User: The target is an RloB-like protein from Burkholderiales: MPKQKIAIRHRVFIGCEGESERSYVALLQQLMGLRTRHHLIPELLNGGDHLANIESAKKALRKHNEQGRGKFVAKYVLLDSDQRGRNAQHDAECDRLARENDFRLIWQDPCHEALLLRHLDRCSNRRPPTTPVSEQQLVAEWPEYQKNFGRDNLGTRIDINALERVRRVEPVLGELLVLVGLVPN

The starting design is a 93-residue minibinder: SEFDYSKEFEEEEVTEEMFLGEIEFIAEYGGGQPLVSFARYLVRVAKKKNKKDKKTLLSRILKILPLVEKQGDKEALKKMLKVVKEIKKVVAA

Structure prediction before any mutation:
Amino acid sequence: MPKQKIAIRHRVFIGCEGESERSYVALLQQLMGLRTRHHLIPELLNGGDHLANIESAKKALRKHNEQGRGKFVAKYVLLDSDQRGRNAQHDAECDRLARENDFRLIWQDPCHEALLLRHLDRCSNRRPPTTPVSEQQLVAEWPEYQKNFGRDNLGTRIDINALERVRRVEPVLGELLVLVGLVPN
Amino acid sequence: SEFDYSKEFEEEEVTEEMFLGEIEFIAEYGGGQPLVSFARYLVRVAKKKNKKDKKTLLSRILKILPLVEKQGDKEALKKMLKVVKEIKKVVAA
Repeated sequence: MPKQKIAIRHRVFIGCEGESERSYVALLQQLMGLRTRHHLIPELLNGGDHLANIESAKKALRKHNEQGRGKFVAKYVLLDSDQRGRNAQHDAECDRLARENDFRLIWQDPCHEALLLRHLDRCSNRRPPTTPVSEQQLVAEWPEYQKNFGRDNLGTRIDINALERVRRVEPVLGELLVLVGLVPN
Repeated sequence: SEFDYSKEFEEEEVTEEMFLGEIEFIAEYGGGQPLVSFARYLVRVAKKKNKKDKKTLLSRILKILPLVEKQGDKEALKKMLKVVKEIKKVVAA
């Protein structure tokens, strides 16, 4: 395939377990604005647990490479942690595959809804113990929230100030936010 | 002021699929005027290339035109049509 040297944005791979994570990534891209140096490339993984999702991320990365789209300056995967701790060999294999493929893991503890909850004002210290409790607390703080929210709906409560708060309690997410210029070093 | 791609980003080898992803990004998040700016940048790149590479960049610039048309920005479309005329002259020279 012919290749020309031209300037384009730096691509960042972001593995997304479900549509809700993909919408969150779309919100981040929108907040980055047009002058951003980065293009976030979300990939729907649809795995059943963290190991299945990392295996799916590896497969998606291979497909990008085969199609000539595999040059990424960084690679992240958003993972729910609610199944972690149940099988030490599965946890270790997930971590090994992540290291082998240079995936940085953003653990959503225990789930995506808990990560979203921590973006809300005065909620960054919330640590709901389970996914059902996370969902209950999120809806209590955000009565309009629905799982199918797109970037515009998410943007009603998640802005640059929310990102500056959440980076303090989410180290790997914070690394991504610094990389793409959404929060200061 | 106009965004200068050559000063903001390092140039790298770009496949057709990466190129299409970039212009689709610009269309979704930027609109017609930034698409025209990118097309103008590609004309500047083409002026420095051999005939074969000029023709490749013409082909790529032509793929930007329908994205500009979809924006509904008449001023951007007018500018884009001038860019298309310019790159055709660059290739013909």

Where do they meet?

Advisor: Binder strand 1 pairs with the target strand running from Q4 to A7. The binder's helices and loops also reach target I8, R9, Q29, R35, R37, R69 and R151. All structures and outcomes here are computed, not measured.

User: Is the D53N variant expected to keep, gain or lose binding?

Advisor: It is predicted to keep it. In binder helix 3, D53 hydrogen-bonds to target Q4 through its backbone. Neutral asparagine also bonds to that residue and rests against it. The start remains the working design.

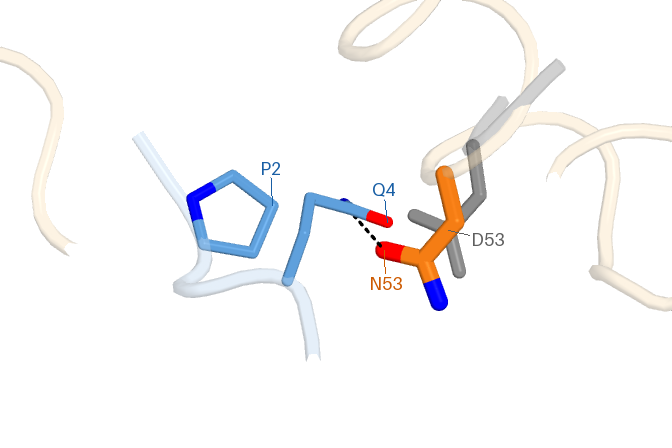
D53N beside target P2 and Q4, with the old side chain gray, the new one orange and target residues blue. Dashes in these pictures mark polar contacts in a single prediction; a bond that most other predictions lack is treated as absent in the text.

User: I need a binder at least as good as the working design. Does E12Q with F38M clear that bar?

Advisor: No, it is predicted to fall far short. Binder E12, in strand 1, shares a backbone hydrogen bond with target I6, while F38, in helix 2, grazes target I6, A7 and I8. The variant cannot be placed reliably, so contacts cannot explain the loss.

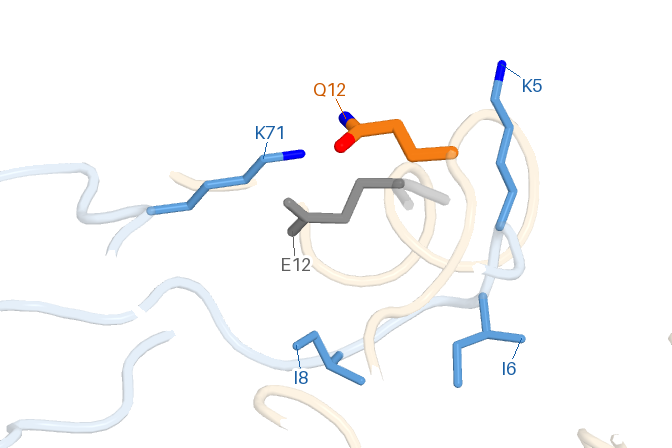
E12Q overlaid on the earlier pose, near target I6, I8 and K71.

User: Is binding preserved, improved or reduced following L57Y?

Advisor: Reduced, in the prediction. Leucine in helix 3 lies against target Q4. Tyrosine adds a hydrogen bond there and reaches target I6, but binder D53 loses its backbone bond to target Q4. The larger ring may crowd this spot.

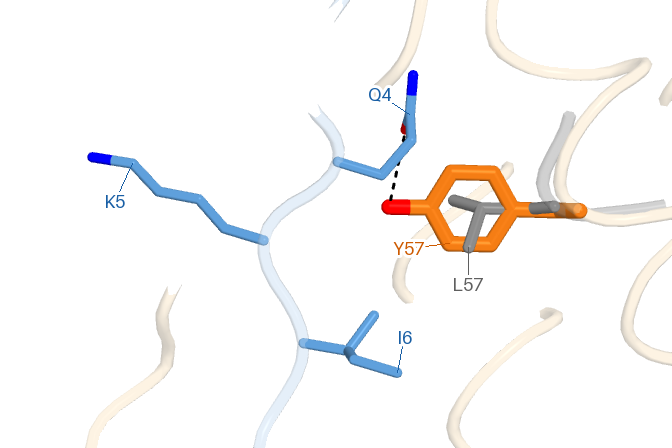
L57Y beside target Q4, K5 and I6.

User: Any binding benefit from V14T with F25Y?

Advisor: None; it is a predicted liability. Binder V14 pairs with the backbone of target Q4 and touches target I6 and I8. F25, in helix 1, meets target R9, Q29 and H39. Added hydroxyls may suit this packing poorly, but the variant's placement is uncertain and neither mutation is isolated.

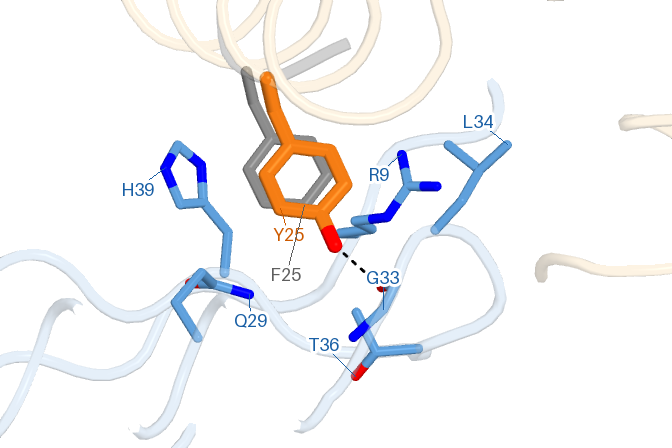
F25Y near target R9, Q29 and H39.

User: Would you keep the E11L variant or drop it?

Advisor: Drop it; predicted binding suffers. Glutamate in strand 1 lies along target K5, I6 and A7. Its charge may suit the nearby lysine, though leucine yields no dependable pose to check this against.

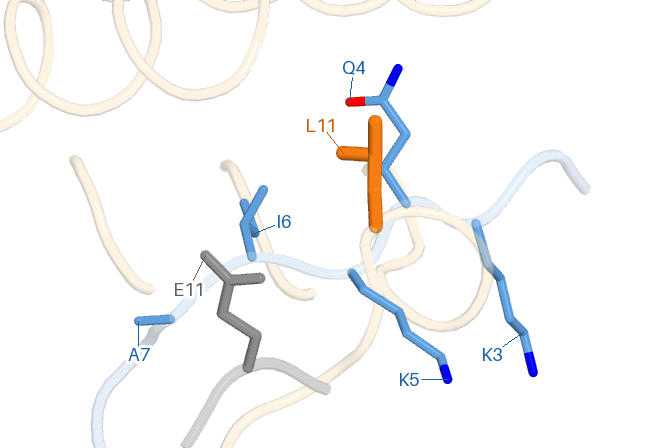
E11L overlaid on the earlier pose, near target K5, I6 and A7.

User: Should K7R keep, gain or lose binding?

Advisor: It is expected to keep it. Both side chains are positive, and neither touches the target consistently from this binder loop. The working design is still the start.

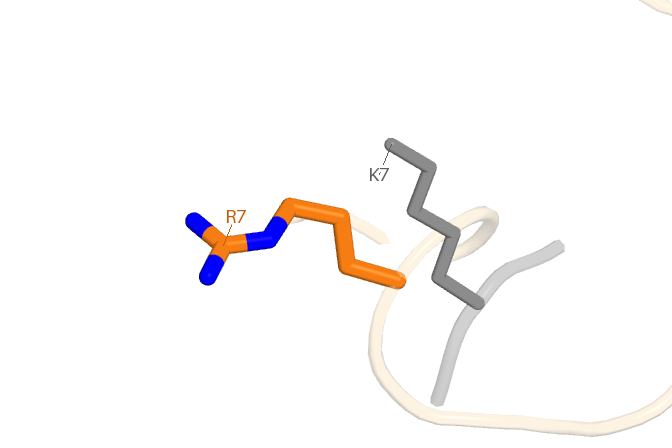
K7R, with no target residue close enough to draw.

User: Does E12Q with F38Y at least match the working design?

Advisor: Yes, it is predicted to surpass it and becomes the working design. Q12 retains the backbone pairing with target I6, leans on target I8 and hydrogen-bonds to target K71. Where F38 only skims the target, Y38 bonds to the backbone of target A7. This comparison alone cannot divide the credit.

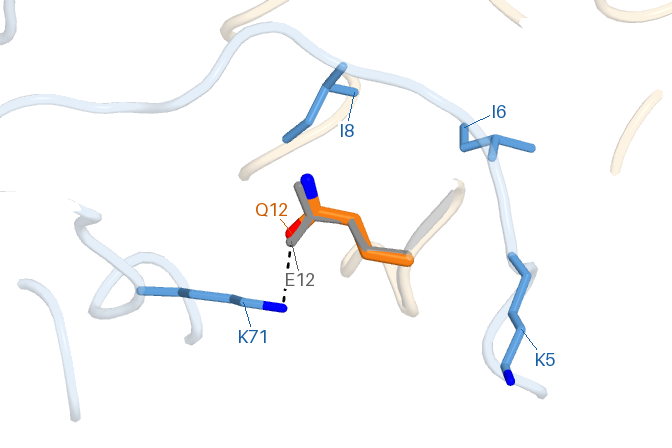
E12Q beside target I6, I8 and K71.

User: Does R60W preserve, improve or reduce binding?

Advisor: It improves predicted binding and is carried forward. Arginine in helix 3 hardly reaches target Q4 and I6, whereas tryptophan packs against both. Its broad ring probably covers this part of the strand better.

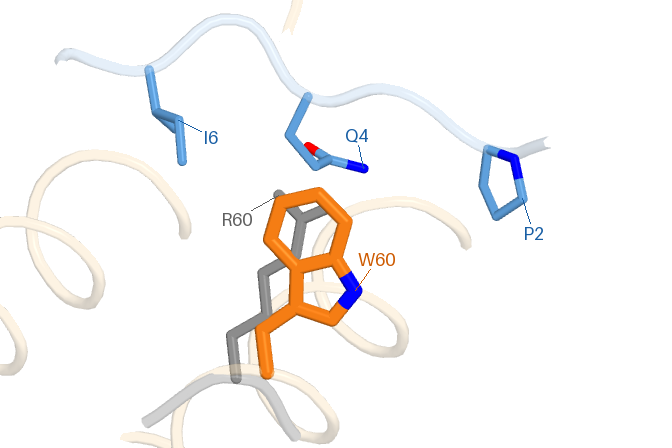
R60W beside target P2, Q4 and I6.

User: Is there any benefit from reverting with Y38F?

Advisor: No benefit or harm is predicted, so Y38 stays. Phenylalanine trades the bond to target A7 for packing against target I8. The hydroxyl thus seems dispensable, suggesting that Q12 drives the gain from E12Q with F38Y, and methionine the loss from E12Q with F38M.

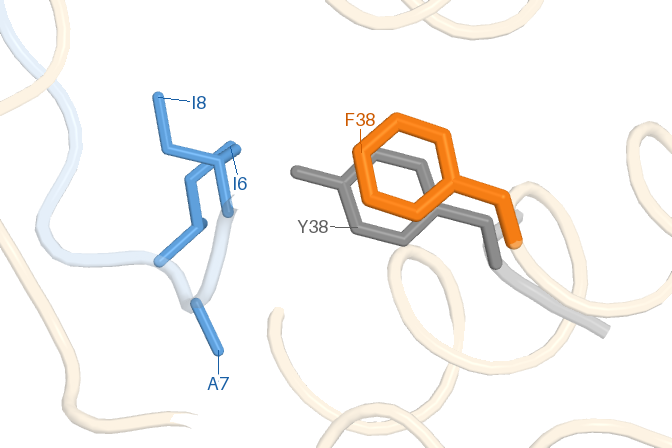
Y38F beside target I6, A7 and I8.

User: Would you keep or drop Y29N?

Advisor: Either way; predicted binding holds, and Y29 stays. Tyrosine in helix 1 touches target Q29 and hydrogen-bonds to target R151, while asparagine merely brushes target L34. Binder E28 also loses its salt bridge to target R151, so this patch may contribute little.

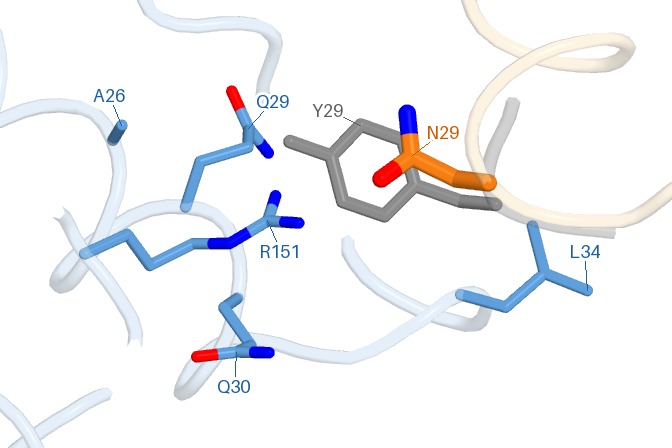
Y29N near target Q29, L34 and R151.

User: Is F3I likely to keep, gain or lose binding?

Advisor: It is expected to gain binding, and joins the working design. Phenylalanine in this binder loop rests on target R35; isoleucine meets target L34 as well. Its branched shape may fit the leucine better, although binder Y5 and F9 lose some packing.

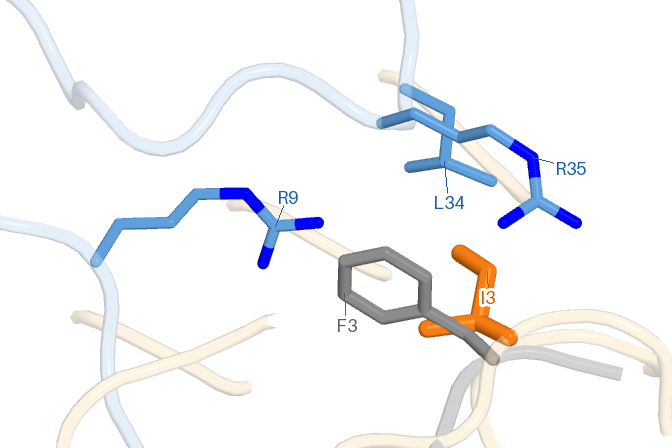
F3I beside target R9, L34 and R35.

User: Is E17H at least as good as the working design?

Advisor: Yes, it is a predicted match, but is not adopted. Both side chains in helix 1 lie against target R69. Histidine adds a hydrogen bond to the backbone of target Q67, with no evident payoff.

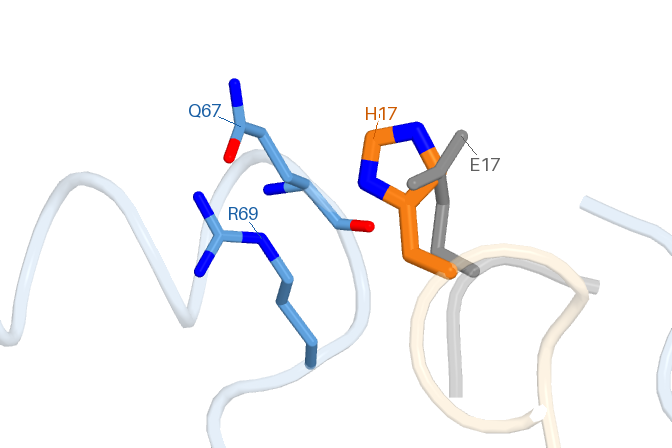
E17H beside target Q67 and R69.

User: Is binding preserved, improved or reduced with E13D?

Advisor: Preserved, as modelled, so E13 stays. Glutamate in strand 1 only skirts target K3, Q4 and K5. The shorter aspartate settles against target K3 with the same charge, which may be why little changes.

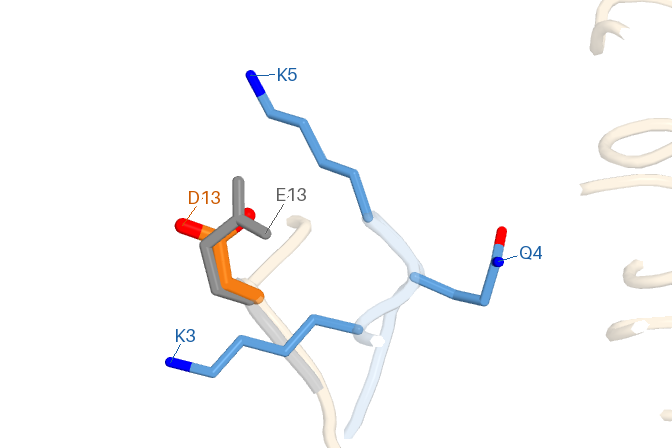
E13D beside target K3, Q4 and K5.

User: Any binding benefit from Q12Y?

Advisor: None is predicted, nor any harm; Q12 stays. Both residues pair with target I6 and touch target I8. Tyrosine bonds to the target backbone at R9 instead of I8 and meets target K71, apparently an even exchange.

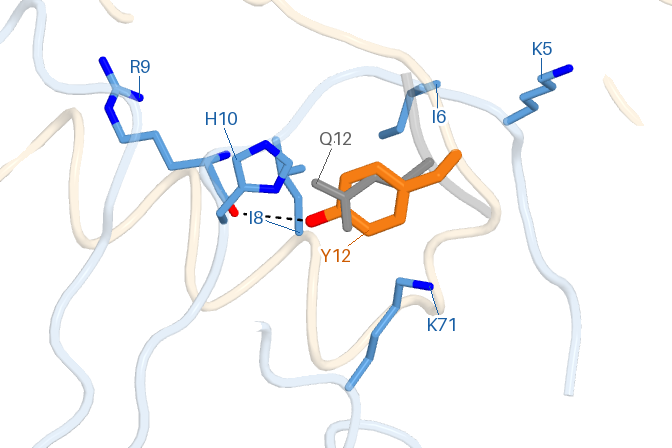
Q12Y near target I6, I8, R9 and K71.

User: Should I keep or drop T56V?

Advisor: Either; computed binding doesn't shift, and T56 stays. Threonine in helix 3 touches target Q4. Valine, similar in size but nonpolar, also reaches target P2, so the hydroxyl appears unnecessary.

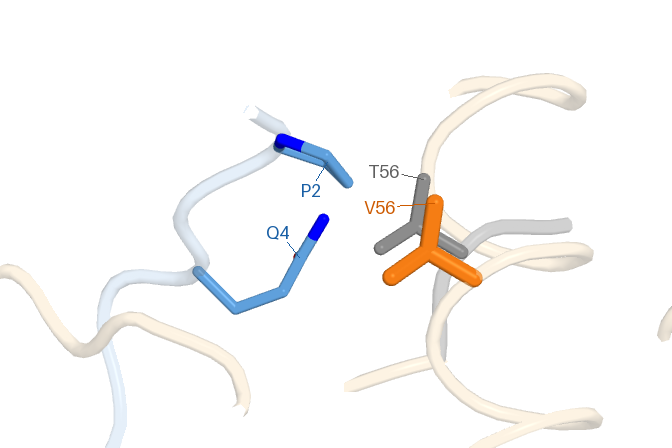
T56V beside target P2 and Q4.

User: Would D53E with T56V keep, gain or lose binding?

Advisor: The pair is expected to keep it, leaving the working design unchanged. V56 again adds contact with target P2, while the longer E53 gives up aspartate's hydrogen bond and most contact with target Q4. That bond seems expendable.

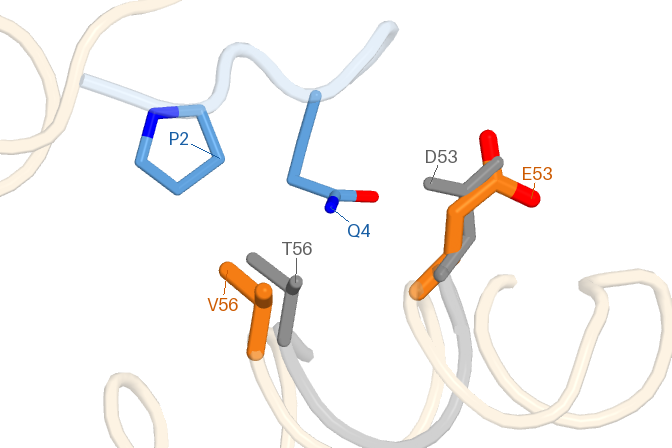
T56V and D53E beside target P2 and Q4.

User: Which design is best overall?

Advisor: The one carrying F3I, E12Q, F38Y and R60W, which has a confidently modelled interface and is predicted to bind far better than the start: SEIDYSKEFEEQEVTEEMFLGEIEFIAEYGGGQPLVSYARYLVRVAKKKNKKDKKTLLSWILKILPLVEKQGDKEALKKMLKVVKEIKKVVAA

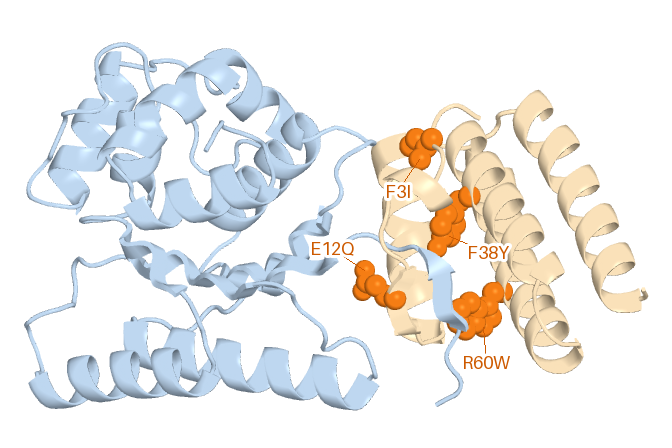
The final complex, with the target pale blue, the binder pale orange and side chains that differ from the start as orange spheres.

User: What does this target want from a binder?

Advisor: The predictions favor backbone pairing from binder positions 12 and 14, surrounded by packing against target Q4, I6 and I8. On the binder, that means glutamine or tyrosine at 12, phenylalanine or tyrosine at 38, and tryptophan at 60, plus isoleucine at 3 to meet target L34 and R35. Binder E22 forms a salt bridge with target R9, and binder Y41 bonds to the backbone of target A7, though neither is varied.

Binder positions 7, 13, 17, 29, 53 and 56 tolerate the mutations tried, and extra contacts there bring no predicted gain. The predictions disfavor leucine in place of E11, tyrosine in place of L57, V14T combined with F25Y, and especially methionine at 38, at least alongside Q12.